# Reading a nanobody interface on a SymE-like protein

The target is a toxin SymE-like domain-containing protein from Enterobacterales, and the binder is a 120-residue nanobody. All structures and outcomes here are model predictions, and experiments could show something different.

Target sequence: MSIQAAFYQGELPALTLTGRELAQAGFTANTLFRISLYRNGLILTRLDEDTDIAALLAELDGHDREGADWIRENGELYLAGDWLTRSGLPGQSLNIELLPGKIIIIRAEVGTMLA

Starting nanobody: QVQLQESGGGLVQAGGSLRLSCAASGSSYYPLSSDWDRQAPGKQRELVATIYYNGKTKYADSVKGRFTISRDNAKNTVYLQMNSLKPEDTAVYYCNARYLRGGGYYERYWGQGTQVTVSS

Predicted structure:
């Protein structure tokens, strides 16, 4: 079974990730994760009890390319607002790679024609 | 929409103790951090103590060993236990907290402050 992604258009764009593979990668309900803007997408990193929260907050204060959020109570990973828009992902086909404690979301390249 | 309200300030003799409370309302989530800051007349505001989501704490050197920050998550309340108070601890004490507000954003909220006066 693969992770499912759904875009929603409203006042601000939103993306929801669901699926059992999300929890299997360590993104379980009520866990904290970091959001990092990457050149063509987002990197999401699960944070645990060892996380240096002071360092995390300093990065969030000092950079407009880092964010954080909770996995929702219902197990959904929800992304919305400026972070999502600035990622360039809304309206695009996505490549989602799941690794232990990490999710990489990038724009899938489409339309390369081979001779 | 998150509101923070300090209480527990007052007048105390040097060497005495006070316990400050910071009660939060308007959110069903816990903050990533809660801080106590203080500002004495004519001085810049300074950080006194922090408690993070994972329970770790941090203190200004001037209060280490005398002040203890703690929290009661069931009451959405953060405390500052102040022991061995000195006249130089006299200040308005402010709580503040950083909450995740969805979509990768956080916001910092401040209380209105509570006066602590330590007489010599």
């Amino acid at each position: 079974m693969s992770i499912q992604a759904a875009f929603y258009q409203g006042e601000l764009p939103a993306l929801t990730l669901t699926g059992r593979e999300l929890a299997q990668a360590g993104f379980t309900a009520n866990t904290l994760f970091r959001i990092s803007l990457y050149r063509n997408g987002l990197i999401l990193t699960r944070l645990d009890e060892d996380t240096d929260i002071a360092a995390l907050l300093a990065e969030l204060d000092g950079h407009d390319r880092e964010g954080a959020d909770w996995i929702r109570e219902n197990g959904e990973l929800y992304l919305a607002g400026d972070w999502l828009t600035r990622s360039g992902l809304p309206g695009q086909s996505l490549n989602i790679e799941l690794l232990p404690g990490k999710i990489i979301i990038i724009r899938a390249e489409v339309g390369t024609m081979l001779a | 929409q998150v509101q923070l309200q300090e209480s527990g300030g007052g007048l105390v003799q040097a060497g005495g103790s006070l316990r400050l409370s910071c009660a939060a309302s308007g959110s069903s989530y816990y903050p990533l951090s809660s801080d106590w800051d203080r500002q004495a007349p004519g001085k810049q505001r300074e950080l006194v103590a922090t408690i993070y989501y994972n329970g770790k704490t941090k203190y200004a050197d001037s209060v280490k060993g005398r002040f203890t920050i703690s929290r009661d998550n069931a009451k959405n309340t953060v405390y500052l236990q102040m022991n061995s108070l000195k006249p130089e601890d006299t200040a308005v004490y402010y709580c503040n907290a950083r909450y995740l507000r969805g979509g990768g954003y956080y916001e910092r909220y401040w209380g209105q402050g509570t006066q602590v006066t330590v007489s010599s």

Residues are numbered sequentially along each chain, without an antibody numbering scheme.

The starting design uses all three binding loops. In CDR1, Tyr29 rests on the target's Trp70, and the binder's Leu32 meets the target's Leu32 and Leu57. In CDR2, Tyr52 lies against target Ile53 and Ala54, Tyr53 touches Trp70, and Asn54 hydrogen-bonds to the backbone of Glu49 and Thr51. In CDR3, Arg98 contacts target Leu57 and forms a salt bridge with Asp61, Leu100 covers Ala68 through Trp70, Tyr105 meets Trp83, and Tyr106 touches Leu60 while hydrogen-bonding to Asp61.

Each trial makes one replacement in the incumbent, the best design so far, and is judged against it.

## Trial 1: Y52L

Y52L, in the binder's CDR2, is predicted to disfavor binding. Tyr52 lays its ring against Ile53 and Ala54 on a target helix. Leucine keeps the hydrophobic character but lacks the flat face and hydroxyl, and the variant finds no reliable pose. Hydrophobicity alone seems insufficient here.

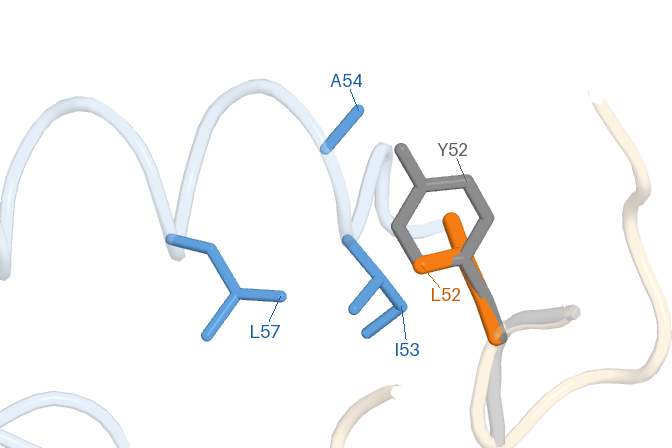
Y52L beside target Ile53, Ala54 and Leu57, with the old side chain gray, the new one orange and the target's residues blue. Dashes in these pictures mark polar contacts in a single prediction; the text goes by what most predictions agree on, which may be fewer bonds.

## Trial 2: G104R

In terms of predicted binding, G104R is a large step backward. Gly104, in CDR3, only grazes the target's Ile35, Gly67 to Asp69, and Trp83. With arginine the binder cannot be placed confidently. Either bulk or charge could be responsible, and this trial cannot separate them.

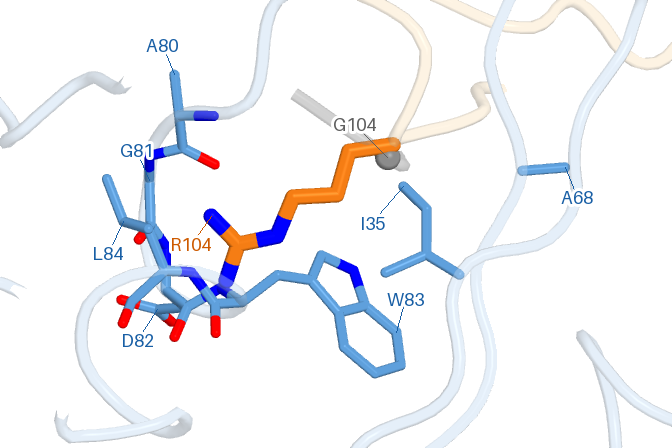
G104R near target Ile35, Ala68, Asp82 and Trp83.

## Trial 3: Y52H

The computed effect of Y52H is unfavorable. Histidine retains an aromatic ring, but a smaller and more polar one, and no dependable pose emerges. It plausibly makes a poorer cover than tyrosine for the target's nonpolar Ile53 and Ala54.

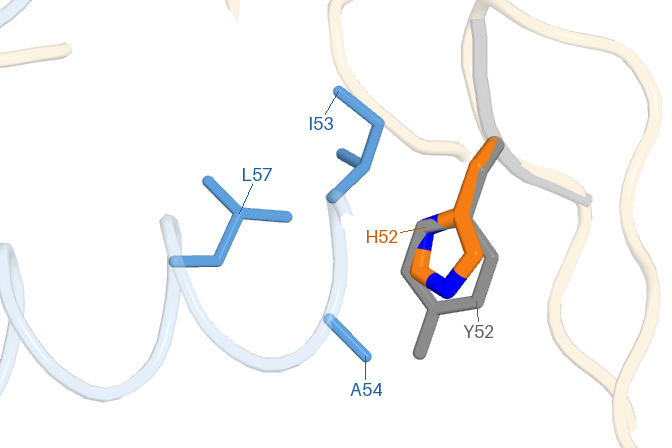
Y52H with target Ile53, Ala54 and Leu57.

## Trial 4: L32E

Next to the incumbent, the L32E variant is expected to bind far worse. The binder's Leu32, in CDR1, sits against the target's Leu32 and Leu57, and glutamate leaves the pose uncertain. Burying a carboxylate between leucines would strip away its water without supplying a polar partner, a likely source of the penalty.

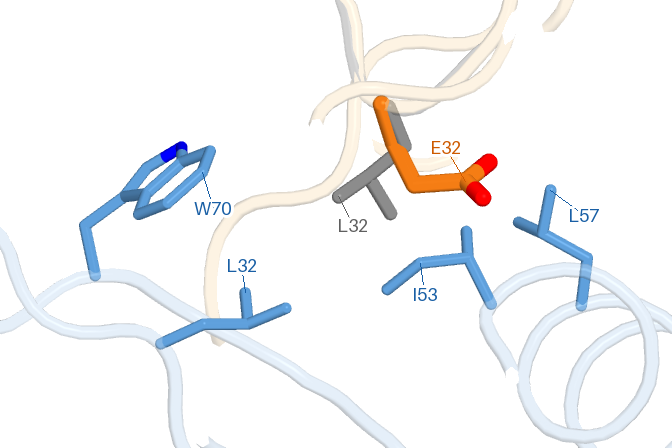
L32E among target Leu32, Ile53, Leu57 and Trp70.

## Trial 5: Y52W

Y52W is modelled as weakening binding. Tryptophan reaches the same target residues as tyrosine, Ile53 and Ala54, so the contacts do not explain the decline. The larger ring finds no additional partner, and the incumbent keeps Tyr52.

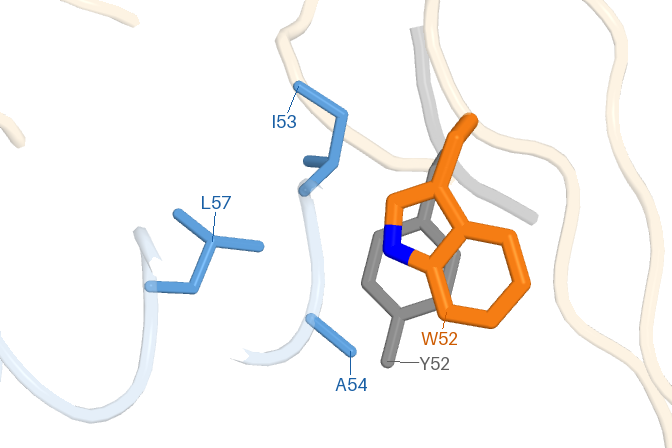
Y52W against target Ile53, Ala54 and Leu57.

## Trial 6: Y105D

For predicted binding, Y105D is neither a gain nor a loss. Tyr105, in CDR3, leans on the target's Trp83, whereas aspartate merely brushes Trp83 and Ala68. Losing the ring costs no evident ground, which suggests that this contact contributes little in the starting design. The incumbent stays.

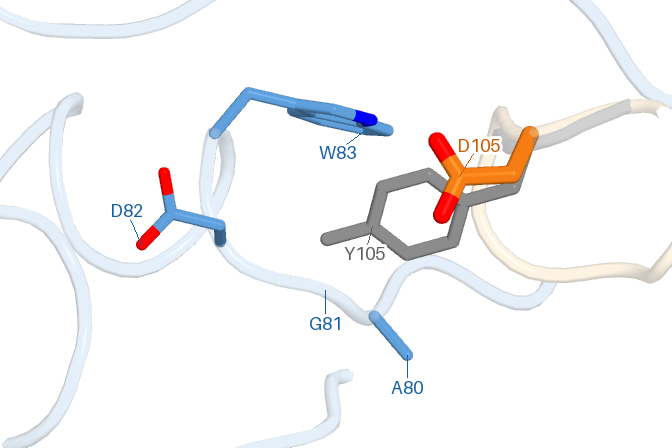
Y105D near target Ala80, Gly81, Asp82 and Trp83.

## Trial 7: N54A

N54A has an unfavorable predicted effect. Asn54, in CDR2, hydrogen-bonds to the target backbone at Glu49 and Thr51. Alanine's methyl group cannot make those bonds and holds no lasting contact, so the position probably contributes by reaching this stretch of the target.

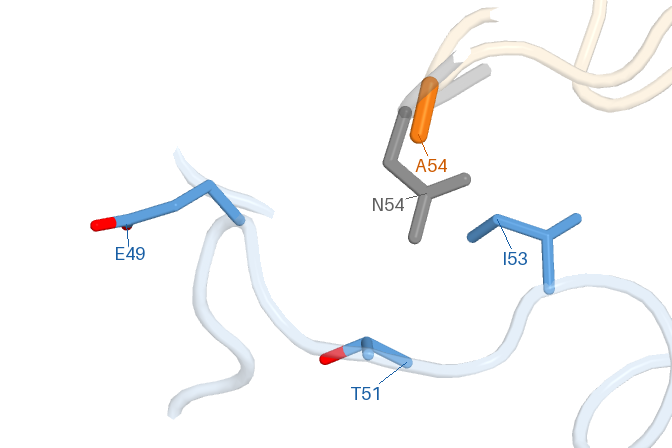
N54A beside target Glu49, Thr51 and Ile53.

## Trial 8: N54Y

Compared with the incumbent, the N54Y variant is predicted to bind better. Tyrosine gives up asparagine's hydrogen bonds but makes its own to the backbone of target Leu32 and Leu47, while lying against both residues and against Asp48 and Glu49. The binder's Tyr53 also leaves Trp70 and bonds to the backbone of target Asn30.

A broad ring tipped with a hydroxyl appears to suit this site by combining surface coverage with polar anchoring. N54Y is carried forward.

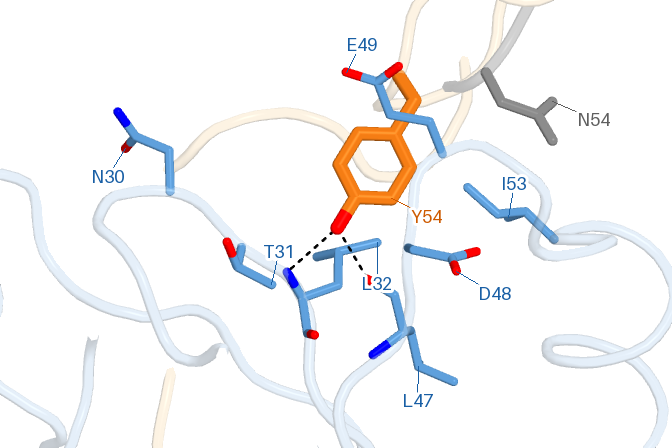
N54Y with target Asn30, Leu32, Leu47, Asp48 and Glu49.

## Trial 9: Y54R

Y54R is computed to disfavor binding. Arginine might seem a natural partner for the target's Asp48 and Glu49, yet it forms no salt bridge. It bonds to the Asp48 backbone and touches Glu49, abandoning Leu32 and Leu47. The binder's Tyr53 loses its bond to Asn30 and returns to Trp70. Nearby acidic residues apparently cannot compensate for the lost fit of tyrosine.

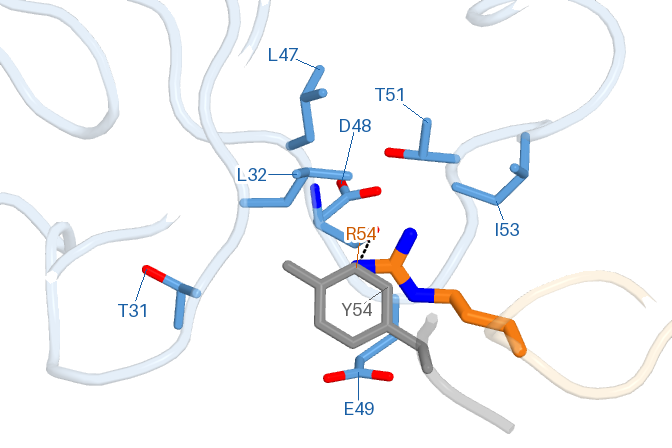
Y54R near target Leu32, Leu47, Asp48 and Glu49.

## Trial 10: G104R

Now made in the design carrying Tyr54, G104R is a step backward in predicted binding. In this incumbent, the Gly104 backbone hydrogen-bonds to target Asp69 and Trp83. Arginine instead contacts Asp64 and Trp83, bonds to the Asp64 backbone and forms a salt bridge with Asp82.

It also comes close to the target's Arg86. That repulsion, together with the lost glycine bonds, may outweigh the salt bridge: a charge must suit all its neighbors.

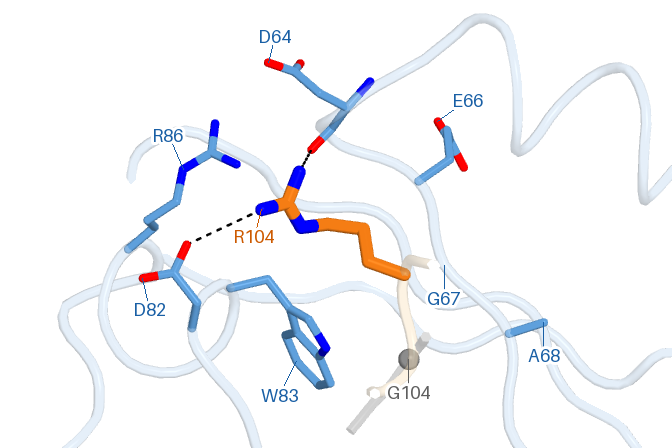
G104R among target Asp64, Asp82, Trp83 and Arg86.

## Trial 11: Y52R

The modelled effect of Y52R is strongly unfavorable. A flexible, charged side chain replaces the ring on target Ile53 and Ala54, and no trustworthy pose results. Since leucine, histidine and tryptophan also fall short, this helix surface seems to prefer tyrosine's particular size and shape.

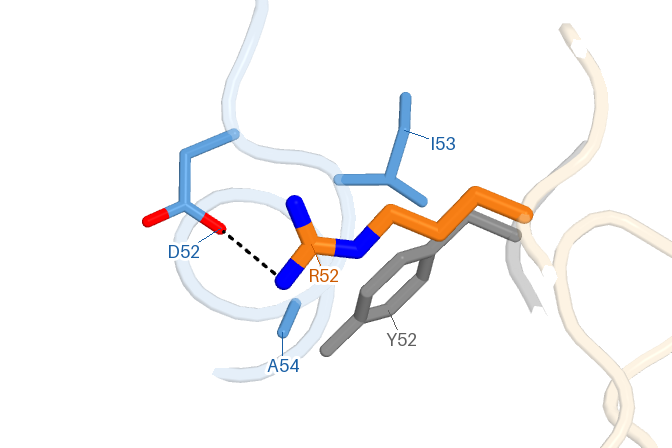
Y52R beside target Asp52, Ile53 and Ala54.

## Trial 12: L100M

Relative to the incumbent, the L100M variant is expected to bind much worse. Leu100, in CDR3, covers Ala68, Asp69 and Trp70 on a target strand. Methionine contacts only Gly67 and Ala68, and the pose shifts. Although some new contacts appear, the binder's Gly103 and Gly104 lose their backbone bonds to Asp69, and Gly103 loses another to Trp83. Leucine's branched shape may be what holds the loop in position.

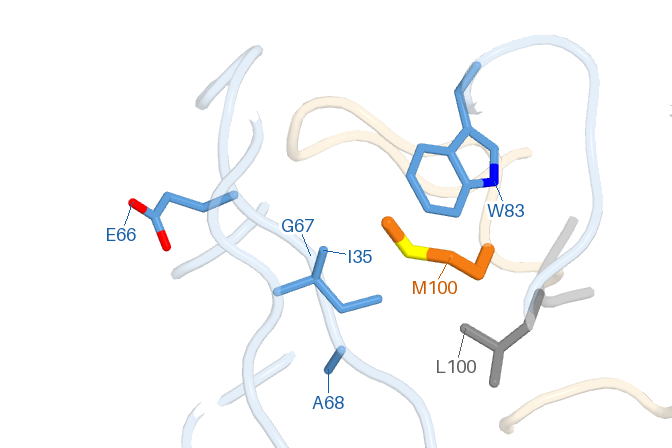
L100M near target Ile35, Gly67, Ala68 and Trp83.

## Trial 13: Y53K

Y53K is predicted to disfavor binding sharply. The incumbent's Tyr53, in CDR2, bonds to the backbone of target Asn30 and rests on target Leu32. With lysine, the binder has no well-defined placement. A mobile, charged chain is probably a poor substitute for a ring that serves both partners at once.

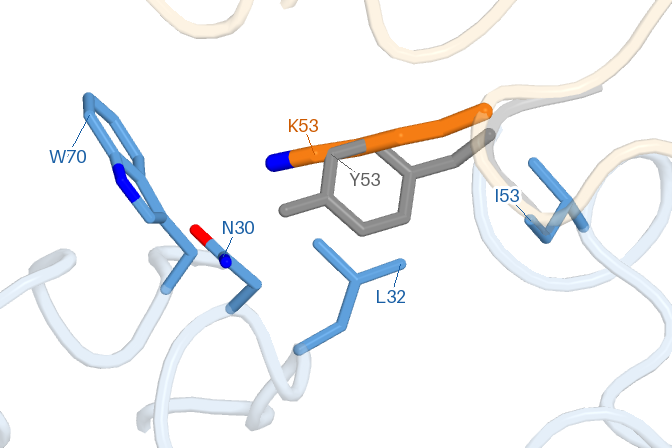
Y53K with target Asn30, Leu32, Ile53 and Trp70.

## Trial 14: G104F

In terms of computed binding, G104F improves on the incumbent. Glycine's backbone bonds give way to extensive side-chain contact with target Ile35, Leu37, Asp64 through Gly67, and Trp83. The binder's Gly103 loses its bond to Trp83 but gains a backbone-to-backbone bond with Ala68. Its Tyr106 leaves Leu57 and bonds to the backbone of Leu60 and Asp61.

The site evidently has room for a large group, so arginine's difficulty more likely lies in charge or shape than in size. G104F joins the incumbent.

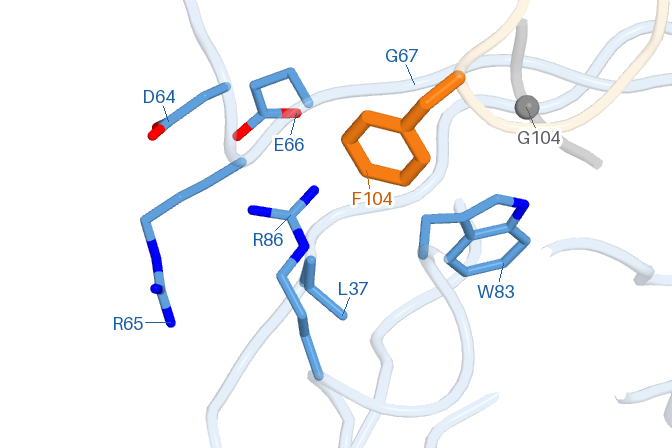
G104F among target Leu37, Asp64, Arg65, Glu66, Gly67 and Trp83.

## Trial 15: Y106L

The predicted effect of Y106L is favorable. Tyr106, in CDR3, touches target Leu60 and Asp61 and hydrogen-bonds to their backbone. Leucine sacrifices those bonds and settles against Leu57 and Leu60 on the target helix. A snug fit among leucines seems to be worth more here than polar bonds that water could also supply. Y106L is retained.

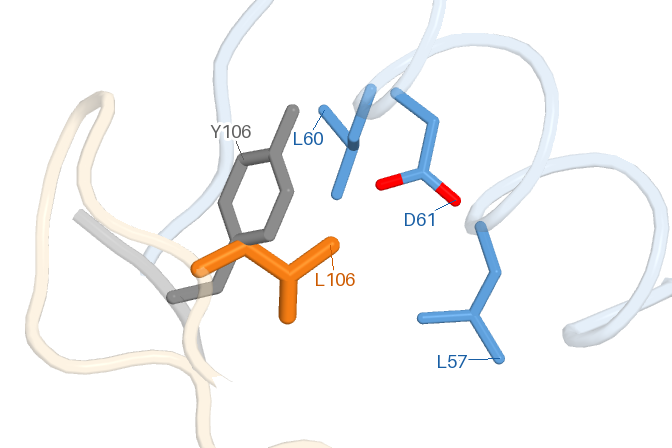
Y106L against target Leu57, Leu60 and Asp61.

## Trial 16: Y29S

Next to the incumbent, the Y29S variant is modelled as binding worse. Both tyrosine and serine at this CDR1 position touch the target's Trp70, so the partner is unchanged. Serine offers much less surface to the indole ring, which may account for the loss.

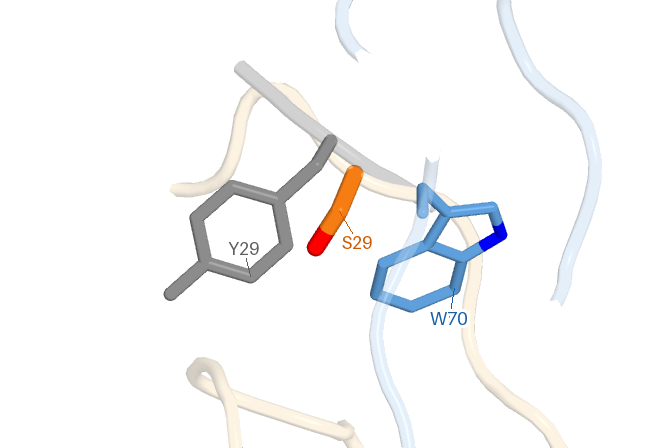
Y29S beside target Trp70.

## Trial 17: Y53W

Y53W is predicted to disfavor binding strongly. Tryptophan preserves the bond to target Asn30 and the contact with target Leu32, and also reaches Ile53 and Trp70. Its neighbors lose ground, however: the binder's Tyr29 leaves Trp70, its Leu32 trades the target's Leu32 for Trp70, and its Tyr52 leaves Ala54. The larger ring appears to gain contacts by disrupting the fit around it.

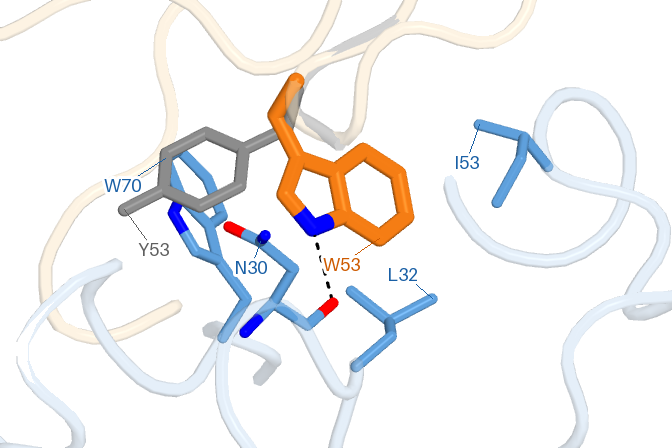
Y53W among target Asn30, Leu32, Ile53 and Trp70.

## What this target favors

The best design carries N54Y, G104F and Y106L. It is predicted to bind far better than the starting nanobody, with a confidently modelled interface.

Final nanobody: QVQLQESGGGLVQAGGSLRLSCAASGSSYYPLSSDWDRQAPGKQRELVATIYYYGKTKYADSVKGRFTISRDNAKNTVYLQMNSLKPEDTAVYYCNARYLRGGFYLERYWGQGTQVTVSS

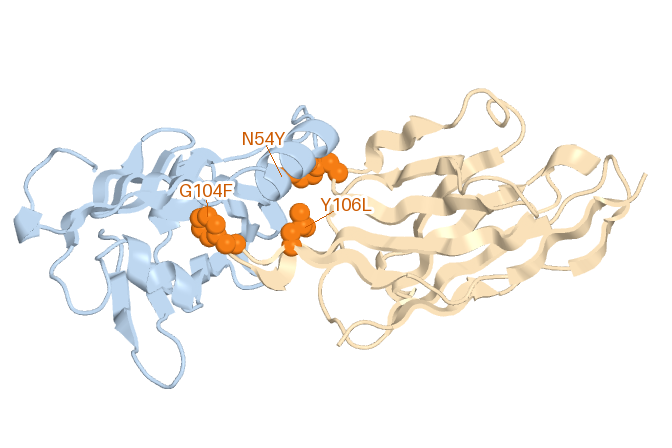
The whole final complex, with the target pale blue, the binder pale orange and the side chains that differ from the start shown as orange spheres.

In CDR1, the predictions favor Tyr29 on the target's Trp70 and a nonpolar Leu32 against the target's Leu32 and Leu57. In CDR2, they favor tyrosine throughout: Tyr52 on target Ile53 and Ala54, Tyr53 bonded to the Asn30 backbone, and Tyr54 combining ring contacts with bonds to the backbone of target Leu32 and Leu47.

In CDR3, they favor branched Leu100 across the target's Ala68 to Trp70, aromatic Phe104 against Ile35, Leu37 and Trp83, and compact Leu106 on Leu57 and Leu60. The binder's Arg98 keeps its salt bridge with Asp61, and Gly103 bonds to Ala68 and Asp69, but neither is tested by replacement. Position 105 tolerates aspartate, at least in the starting design.

The predictions argue against the charged residues tried at binder positions 32, 52, 53, 54 and 104, even where a salt bridge forms. They also discourage shrinking Tyr29 or Tyr52, enlarging Tyr52 or Tyr53 to tryptophan, and exchanging Leu100 for methionine. Overall, they favor uncharged side chains shaped to each patch, with tyrosine where a ring can also reach the target's backbone in the CDR2 site.